# Fitting a nanobody to a HicA toxin

The surface to be covered is a patch of helices and loops, with charged and oily side chains side by side. It belongs to a HicA-family addiction module toxin from Chloroflexota.

Target sequence, possibly a single domain: MTQKMPSLKPSEIIRALEKAGYRVVRHTGSHAILWKEGITRPIPVPVHPGELKRDLLSKIFKEAGFTEDQFLLFL

Starting nanobody: QVQLVESGGGLVQAGGSLRLSCAASGSNFSKNSFGWYRQAPGKQRELVAAITPGGITGYADSVKGRFTISRDNAKNTVYLQMNSLKPGDTAVYYCNLFKDERGILQVYWGQGTQVTVSS

Backbone model:
Amino acid sequence: MTQKMPSLKPSEIIRALEKAGYRVVRHTGSHAILWKEGITRPIPVPVHPGELKRDLLSKIFKEAGFTEDQFLLFL
Amino acid sequence: QVQLVESGGGLVQAGGSLRLSCAASGSNFSKNSFGWYRQAPGKQRELVAAITPGGITGYADSVKGRFTISRDNAKNTVYLQMNSLKPGDTAVYYCNLFKDERGILQVYWGQGTQVTVSS
């Protein structure tokens, strides 16, 4: 059975990434920048009000090293 | 070249325990996330447990409290301890790992190991 990714607010995404070992290392205007030891690029997460669009959410968790299934386990 | 080899499957009575191993090579093990998936006949493959490089774990609701995923970075091995097994846990179990290659997520799978739980 395929689970669908829910719509998530930036704070929920940041918490899930923090559970995976990321830390917010700075903010650049409307983005929180997350990083952890061993990755090649920081992950920018938009922090505007409201929920992120599904395609952007997919890009974020894939850059963080998760499939959609795996990301759901860390919410 | 990434390779994953599962082992430890077999026949076990309901209520029993089994420990699966996933030996990984050809990648930077300590920096990879791993998952255990299972596929029963006629069903789609489903994720049952996942573990991050930092050791944070997640579980599907159907296995919480019964299964434990762990990793041993020195042995390049991920484990799935399965306790209180039920006939509904019968499946081929696969491990996988995810490797980020310049923004593209590459997924590698093992060949699977059969777990059969008899009543």
């Amino acid at each position: 059975m395929t689970q669908k990714m829910p719509s998530l607010k930036p704070s929920e995404i940041i918490r899930a990434l923090e559970k995976a070992g990321y830390r917010v290392v700075r903010h650049t205007g409307s983005h929180a920048i997350l990083w952890k030891e061993g990755i090649t690029r920081p992950i920018p997460v938009p922090v505007h009000p409201g929920e992120l669009k599904r395609d952007l959410l997919s890009k974020i968790f894939k850059e963080a090293g998760f499939t959609e299934d795996q990301f759901l386990l860390f919410l | 070249q990434v390779q994953l080899v599962e082992s430890g499957g077999g026949l076990v009575q309901a209520g029993g325990s089994l420990r699966l191993s996933c030996a990984a090579s050809g990648s930077n093990f300590s920096k990879n996330s791993f998952g255990w998936y299972r596929q029963a006949p006629g069903k789609q493959r489903e994720l049952v447990a996942a573990i991050t490089p930092g050791g944070i774990t997640g579980y599907a609701d159907s296995v919480k409290g019964r299964f434990t995923i762990s990793r041993d970075n020195a042995k390049n091995t991920v484990y799935l301890q399965m306790n209180s097994l039920k006939p509904g846990d019968t499946a081929v179990y696969y491990c996988n790992l995810f490797k980020d290659e310049r923004g593209i997520l590459q997924v590698y799978w093992g060949q699977g190991t059969q777990v059969t739980v008899s009543s």

Every structure and verdict here comes from computation, and no affinity has been measured. Residues are numbered sequentially along each chain, without an antibody numbering scheme, and belong to the binder unless marked as the target's.

Each step is compared with the reference, the best design so far. Initially that is the starting nanobody, which cannot be placed reliably on the target, so its contacts are unknown.

## Step 1

Q: Is binding impaired by T52S+F98L+L105W, which trims a CDR2 residue and shifts an aromatic ring along CDR3?

A: No, predicted binding is preserved, and the reference stays. S52 meets target F66, and L98 lies against target G65, F66 and T67. W105 covers target K62 through G65, hydrogen-bonding to the E63 backbone. These contacts bring no clear advantage.

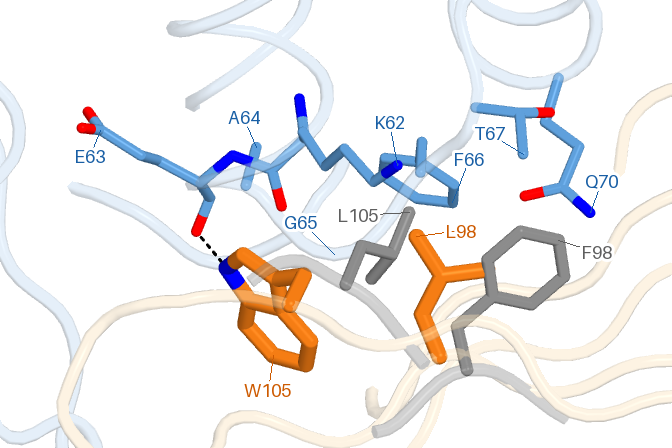
F98L and L105W near target K62 through T67, with old side chains gray, new ones orange and target residues blue. These views use one predicted model apiece and draw its polar contacts as dashes; some don't hold up in repeat predictions, and the text doesn't count them.

## Step 2

Q: Suppose S33D+Y59R+R102I were present, altering a charge in each CDR. Would the nanobody become a poorer binder?

A: Yes, a poorer one is predicted. Its position remains uncertain, so no contact explains the loss.

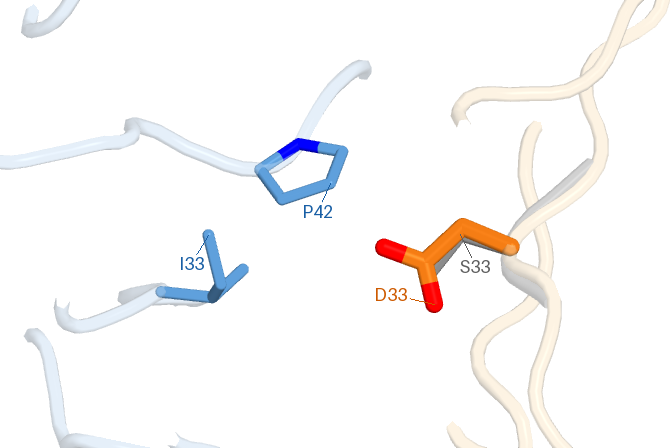
S33D near target I33 and P42, with the old binder laid onto the new pose.

## Step 3

Q: If I56S+G58R+G103W went in, putting large side chains on glycines in CDR2 and CDR3, would the complex be more or less stable?

A: Less stable, as modelled, and still without a dependable pose. Losing glycine's flexibility or the greasy I56 might contribute.

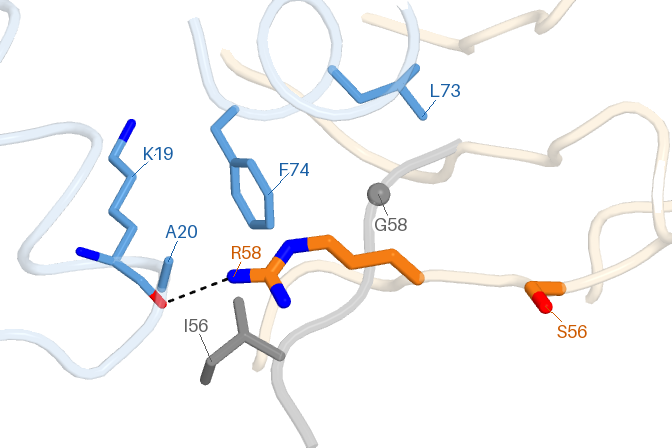
G58R and I56S near target K19, A20, L73 and F74.

## Step 4

Q: Is G103K+L105I, which adds a positive charge to CDR3 and reshapes a leucine, likely to harm binding?

A: No, it is likely neutral. Neither residue finds an identifiable partner, and the reference stands.

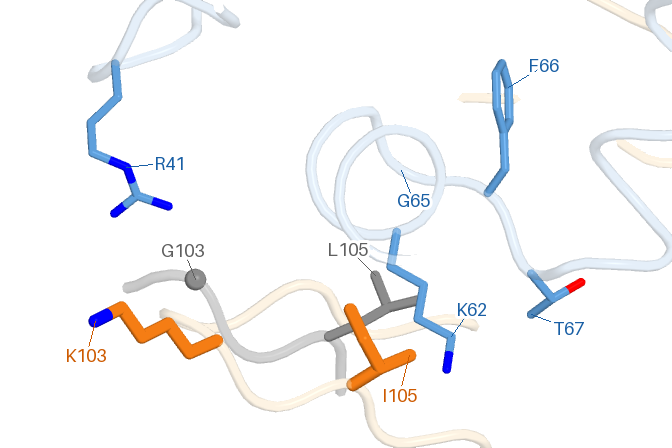
L105I and G103K near target R41, K62 and F66.

## Step 5

Q: Is binding impaired by A50V+F98R, which enlarges a CDR2 alanine and exchanges a CDR3 ring for a charge?

A: No, the prediction is about level, and the reference stays. With neither design reliably placed, the tie says little about what these positions tolerate.

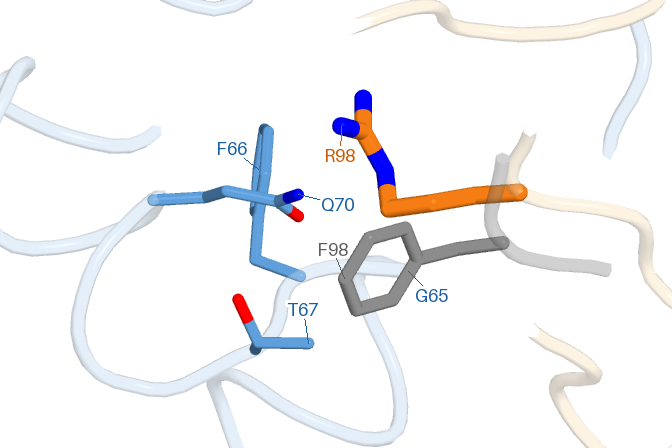
F98R near target G65, F66, T67 and Q70.

## Step 6

Q: Suppose G35S+T57D+G58P were present, removing glycines from CDR1 and CDR2 and adding an acid. Would this be a poorer binder?

A: Yes, it is computed to be poorer. Proline may constrain CDR2 awkwardly, but there is no trustworthy pose to check.

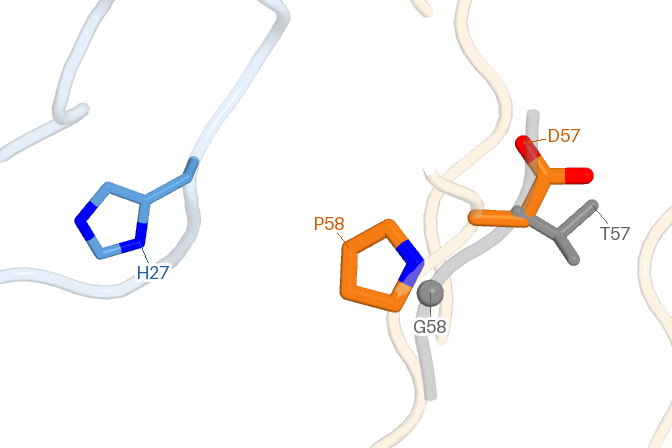
G58P and T57D near target H27, with the old binder laid onto the new pose.

## Step 7

Q: With G35K+L105N, a long charged chain in CDR1 and an amide in CDR3, would the complex be more or less stable?

A: Less stable, by prediction. The contacts remain unknown, though position 35 may lack room for lysine.

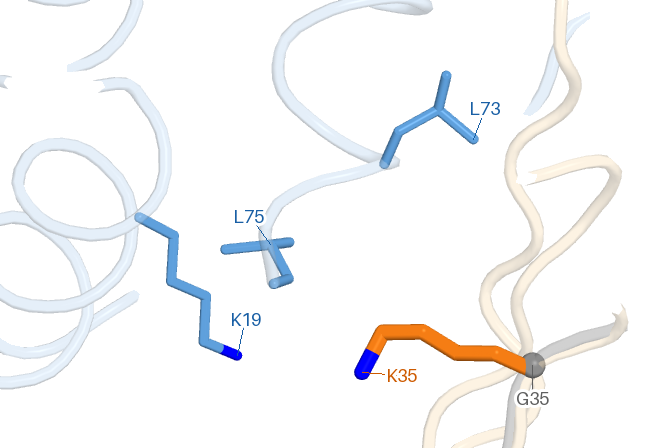
G35K near target K19, L73 and L75, with the old binder laid onto the new pose.

## Step 8

Q: Is T52V+I56M+F98W, which puts nonpolar replacements into CDR2 and a larger ring into CDR3, likely to harm binding?

A: Yes, it is likely harmful. No clear binding mode emerges, so the cause is unresolved.

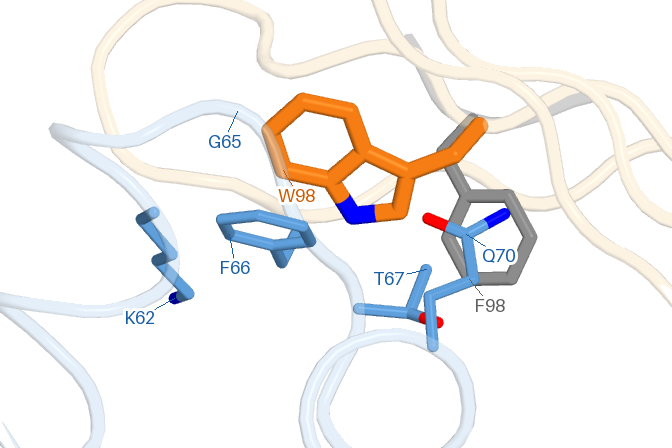
F98W near target K62, F66 and Q70, with the old binder laid onto the new pose.

## Step 9

Q: Is binding impaired by I56V+D100Y+L105S, which shortens a CDR2 side chain and, in CDR3, trades an acid for a ring and leucine for serine?

A: Not at all; predicted binding is greatly enhanced, and this becomes the reference. The nanobody now has a definite pose. V56 rests against target F74, Y100 lies along target K62 and E63, and S105 grazes that lysine.

Tyrosine can cover the hydrocarbon stems of charged side chains, whereas aspartate might be repelled by target E63. That is a plausible reason, but the credit belongs to the whole set.

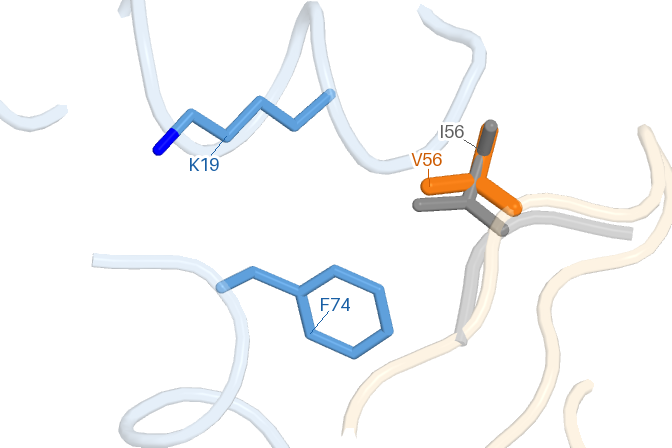
I56V near target K19 and F74.

## Step 10

Q: In CDR3, N96 hydrogen-bonds to target Q70, and S105 brushes target K62. Would N96S+S105T make a poorer binder?

A: No, it is predicted to be about as good, and the reference stays. S96 has no lasting contact, while T105 skims the same lysine. The hydrogen bond appears dispensable here, perhaps because water can replace it.

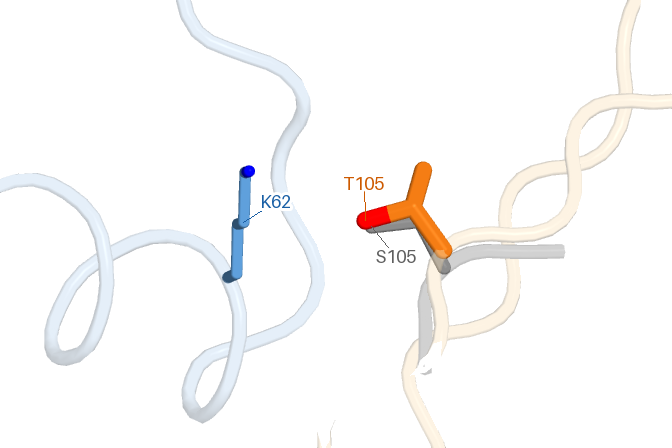
S105T beside target K62.

## Step 11

Q: A50 touches target Q70, F98 sits against target K62, G65, F66 and T67, and S105 is peripheral. Would A50Y+F98Y+S105W make the complex more or less stable?

A: Much less stable in the model, which can no longer place the binder. Every replacement adds bulk, and tyrosine may crowd a spot where alanine already reaches the target.

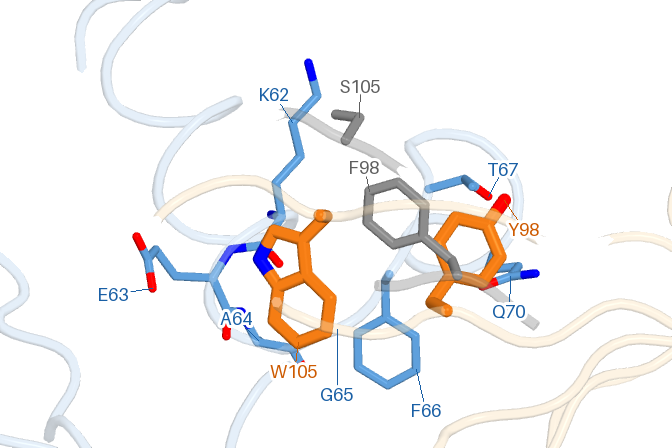
F98Y and S105W near target K62 through T67, with the variant laid onto the earlier design's pose.

## Step 12

Q: S33 lightly touches target G65 and F66, G35 just reaches target Q70, and F98 covers the neighboring loop. Is S33P+G35L+F98L likely to harm binding?

A: Yes, it is likely very harmful, and the pose dissolves. Leucine 98 could reach that loop in step 1, so suspicion falls more on proline distorting CDR1 or on crowding at 35.

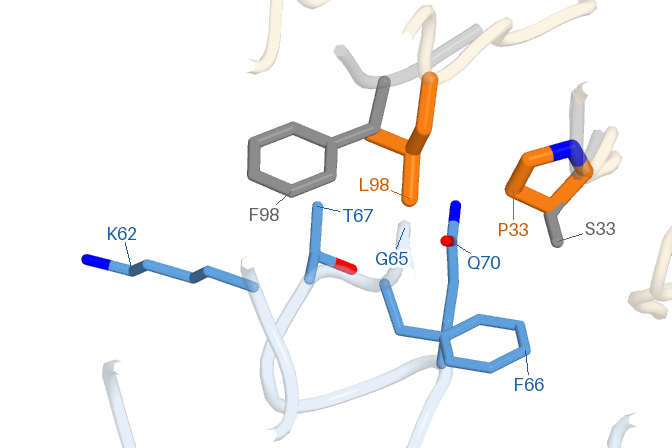
F98L and S33P near target G65, F66 and T67, with the variant laid onto the earlier design's pose.

## Step 13

Q: G58 skims target L73 and F74, while Y100 spans target K62 and E63. Is binding impaired by G58A+Y100I?

A: Yes, predicted binding is impaired. A58 sits more snugly against its partners, but I100 retains only target K62. Framework Y37 also loses its hydrogen bonds to target D69 and Q70. The added methyl may shift the binder, or isoleucine may be a poor substitute for a flat ring.

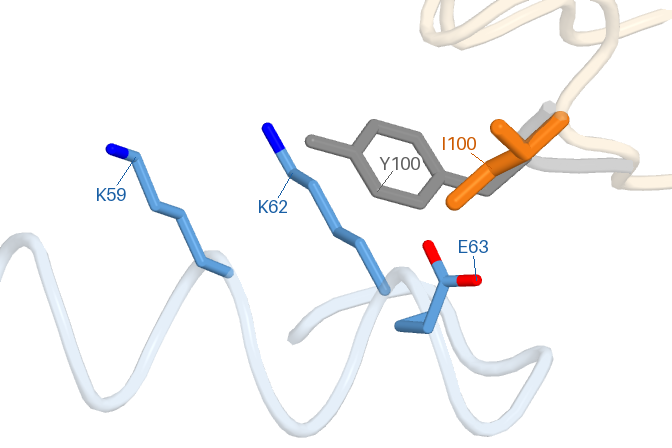
Y100I near target K59, K62 and E63.

## Step 14

Q: V56 contacts target F74, and F98 and Y100 together cover target K62, E63 and G65 through T67. Would V56A+F98Y+Y100D make a poorer binder?

A: Yes, a poorer one is expected. A56 meets target A20 instead, Y98 loses target K62, and D100 only grazes target K62 and E63. Reduced nonpolar coverage probably matters. Undoing D100Y alongside other replacements supports its value without isolating it.

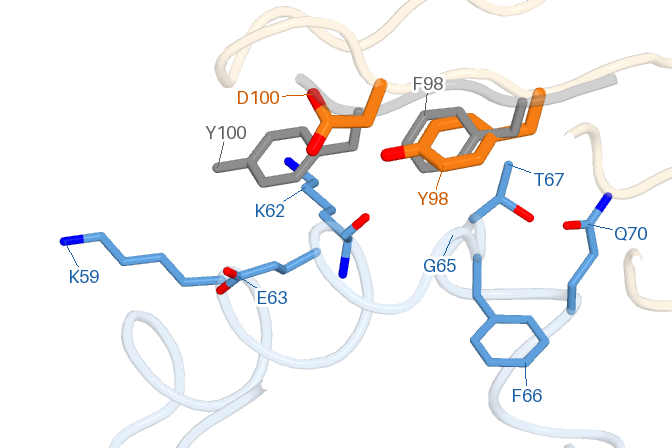
F98Y and Y100D near target K62, E63, F66 and T67.

## Step 15

Q: N28 and K99 have no lasting target contacts, and S33 brushes target G65 and F66. With N28I+S33I+K99R, would the complex be more or less stable?

A: More stable, as computed, making this the reference. I33 settles against target G65 and F66, although T52 loses its contact with that phenylalanine. I28 and R99 still have no steady partners. Isoleucine covering a nonpolar patch is the likeliest explanation, but indirect help from the others remains possible.

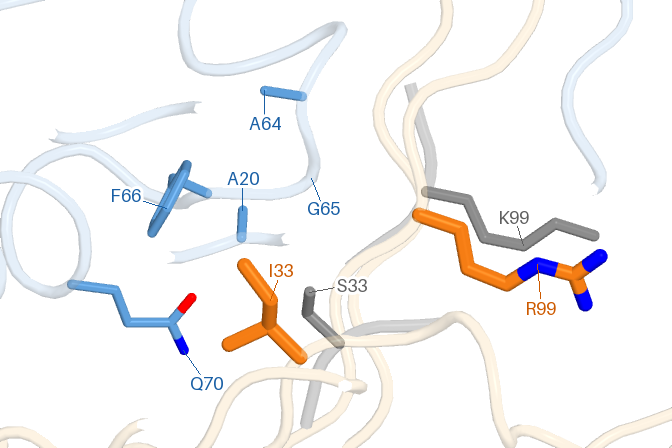
S33I and K99R, with target A20, A64, G65 and F66.

## Step 16

Q: In CDR2, G54 has no persistent target contact, and T57 grazes target F74. Is G54V+T57E likely to harm binding?

A: No, it is likely highly beneficial, and it becomes the reference. V54 reaches target G21, E57 still only skims target F74, and Y37 gives up a hydrogen bond to target T67. Target glycine leaves its backbone accessible, so valine may fit closely there. The glutamate's share is unknown.

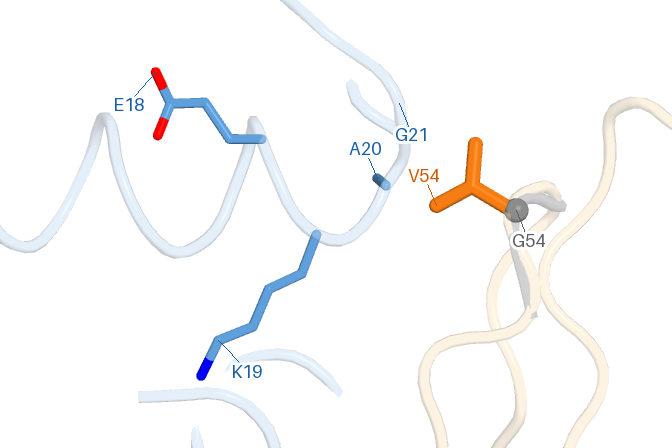
G54V near target E18, K19, A20 and G21.

## Step 17

Q: I33 lies against target G65 and F66, A50 now against target F74, and V54 against target G21. Is binding impaired by I33W+A50I+V54S?

A: Yes, severely in the prediction, and no reliable pose survives. Larger residues at 33 and 50 may overfill the interface, while serine gives up valine's nonpolar surface.

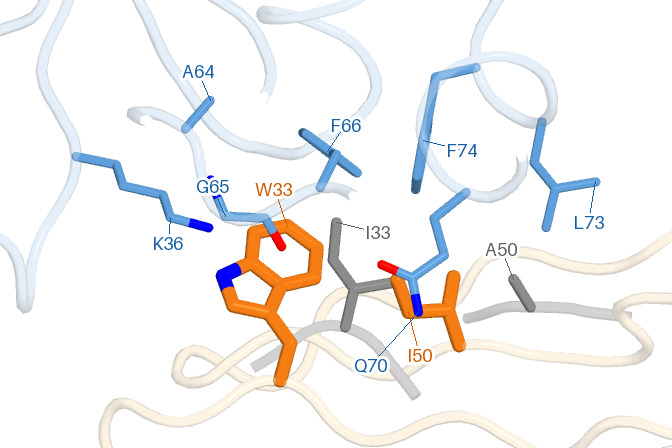
I33W and A50I near target G65, F66, Q70 and F74.

## Step 18

Q: G35 just touches target Q70, V56 nestles against target K19 and F74, and Y59 brushes target L73. Would G35L+V56L+Y59W make a poorer binder?

A: Yes, a far poorer one is predicted, with its placement uncertain. Every design replacing G35 has fared worse, which suggests tight space there, though other replacements always came along.

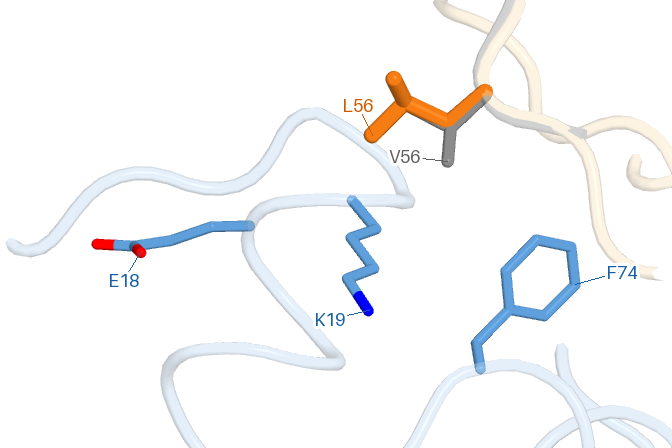
V56L near target E18, K19 and F74, with the variant laid onto the earlier design's pose.

## Step 19

Q: I33 covers target G65 and F66, while Y59 and S105 lightly touch target L73 and K62, respectively. Would I33P+Y59E+S105L make the complex more or less stable?

A: Much less stable, as modelled. P33 keeps the same partners, E59 still grazes target L73, and L105 has no steady contact. Y37, A50 and T52 even gain contacts with target T67, Q70 and F66, respectively. The contacts do not explain this loss; backbone strain from proline or the new charge might.

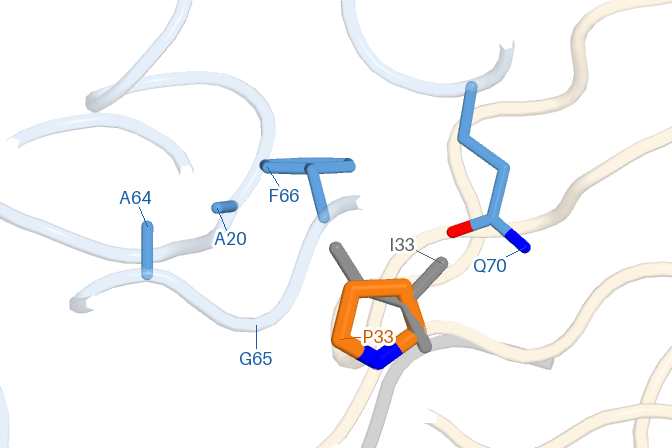
I33P near target A64, G65, F66 and Q70.

## What the target wants

The best design is the reference from step 16, predicted to bind far better than the start. It carries I56V+D100Y+L105S, N28I+S33I+K99R and G54V+T57E.

Final sequence: QVQLVESGGGLVQAGGSLRLSCAASGSIFSKNIFGWYRQAPGKQRELVAAITPVGVEGYADSVKGRFTISRDNAKNTVYLQMNSLKPGDTAVYYCNLFRYERGISQVYWGQGTQVTVSS

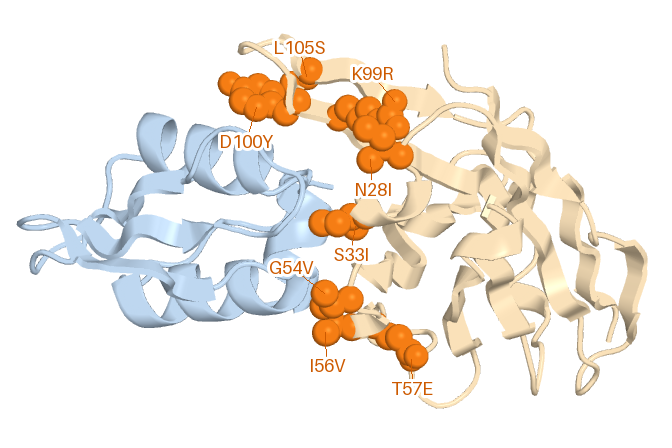
The final complex, with the target pale blue, the binder pale orange and side chains that differ from the start as orange spheres.

The predictions favor aromatic rings in CDR3, with F98 over target K62 and G65 through T67, and Y100 along target K62 and E63. Beside them, I33 covers target G65 and F66, and K31 reaches target G38.

In CDR2 they favor compact side chains: A50, T52, P53, V54 and V56 together cover target K19 through G21 and F74, with T52 hydrogen-bonding to the K19 backbone. In the framework, L47 rests against target D69, Q70 and L73, and Y37 hydrogen-bonds to target D69 and Q70. N96 also bonds to target Q70, but appears replaceable.

The predictions disfavor proline or tryptophan at 33, large residues at 50, loss of the ring at 100, and replacement of G35, G58 or Y59. Since replacements always came in groups, these preferences are inferences. Overall, the modelled interface favors close-fitting nonpolar side chains over added bulk.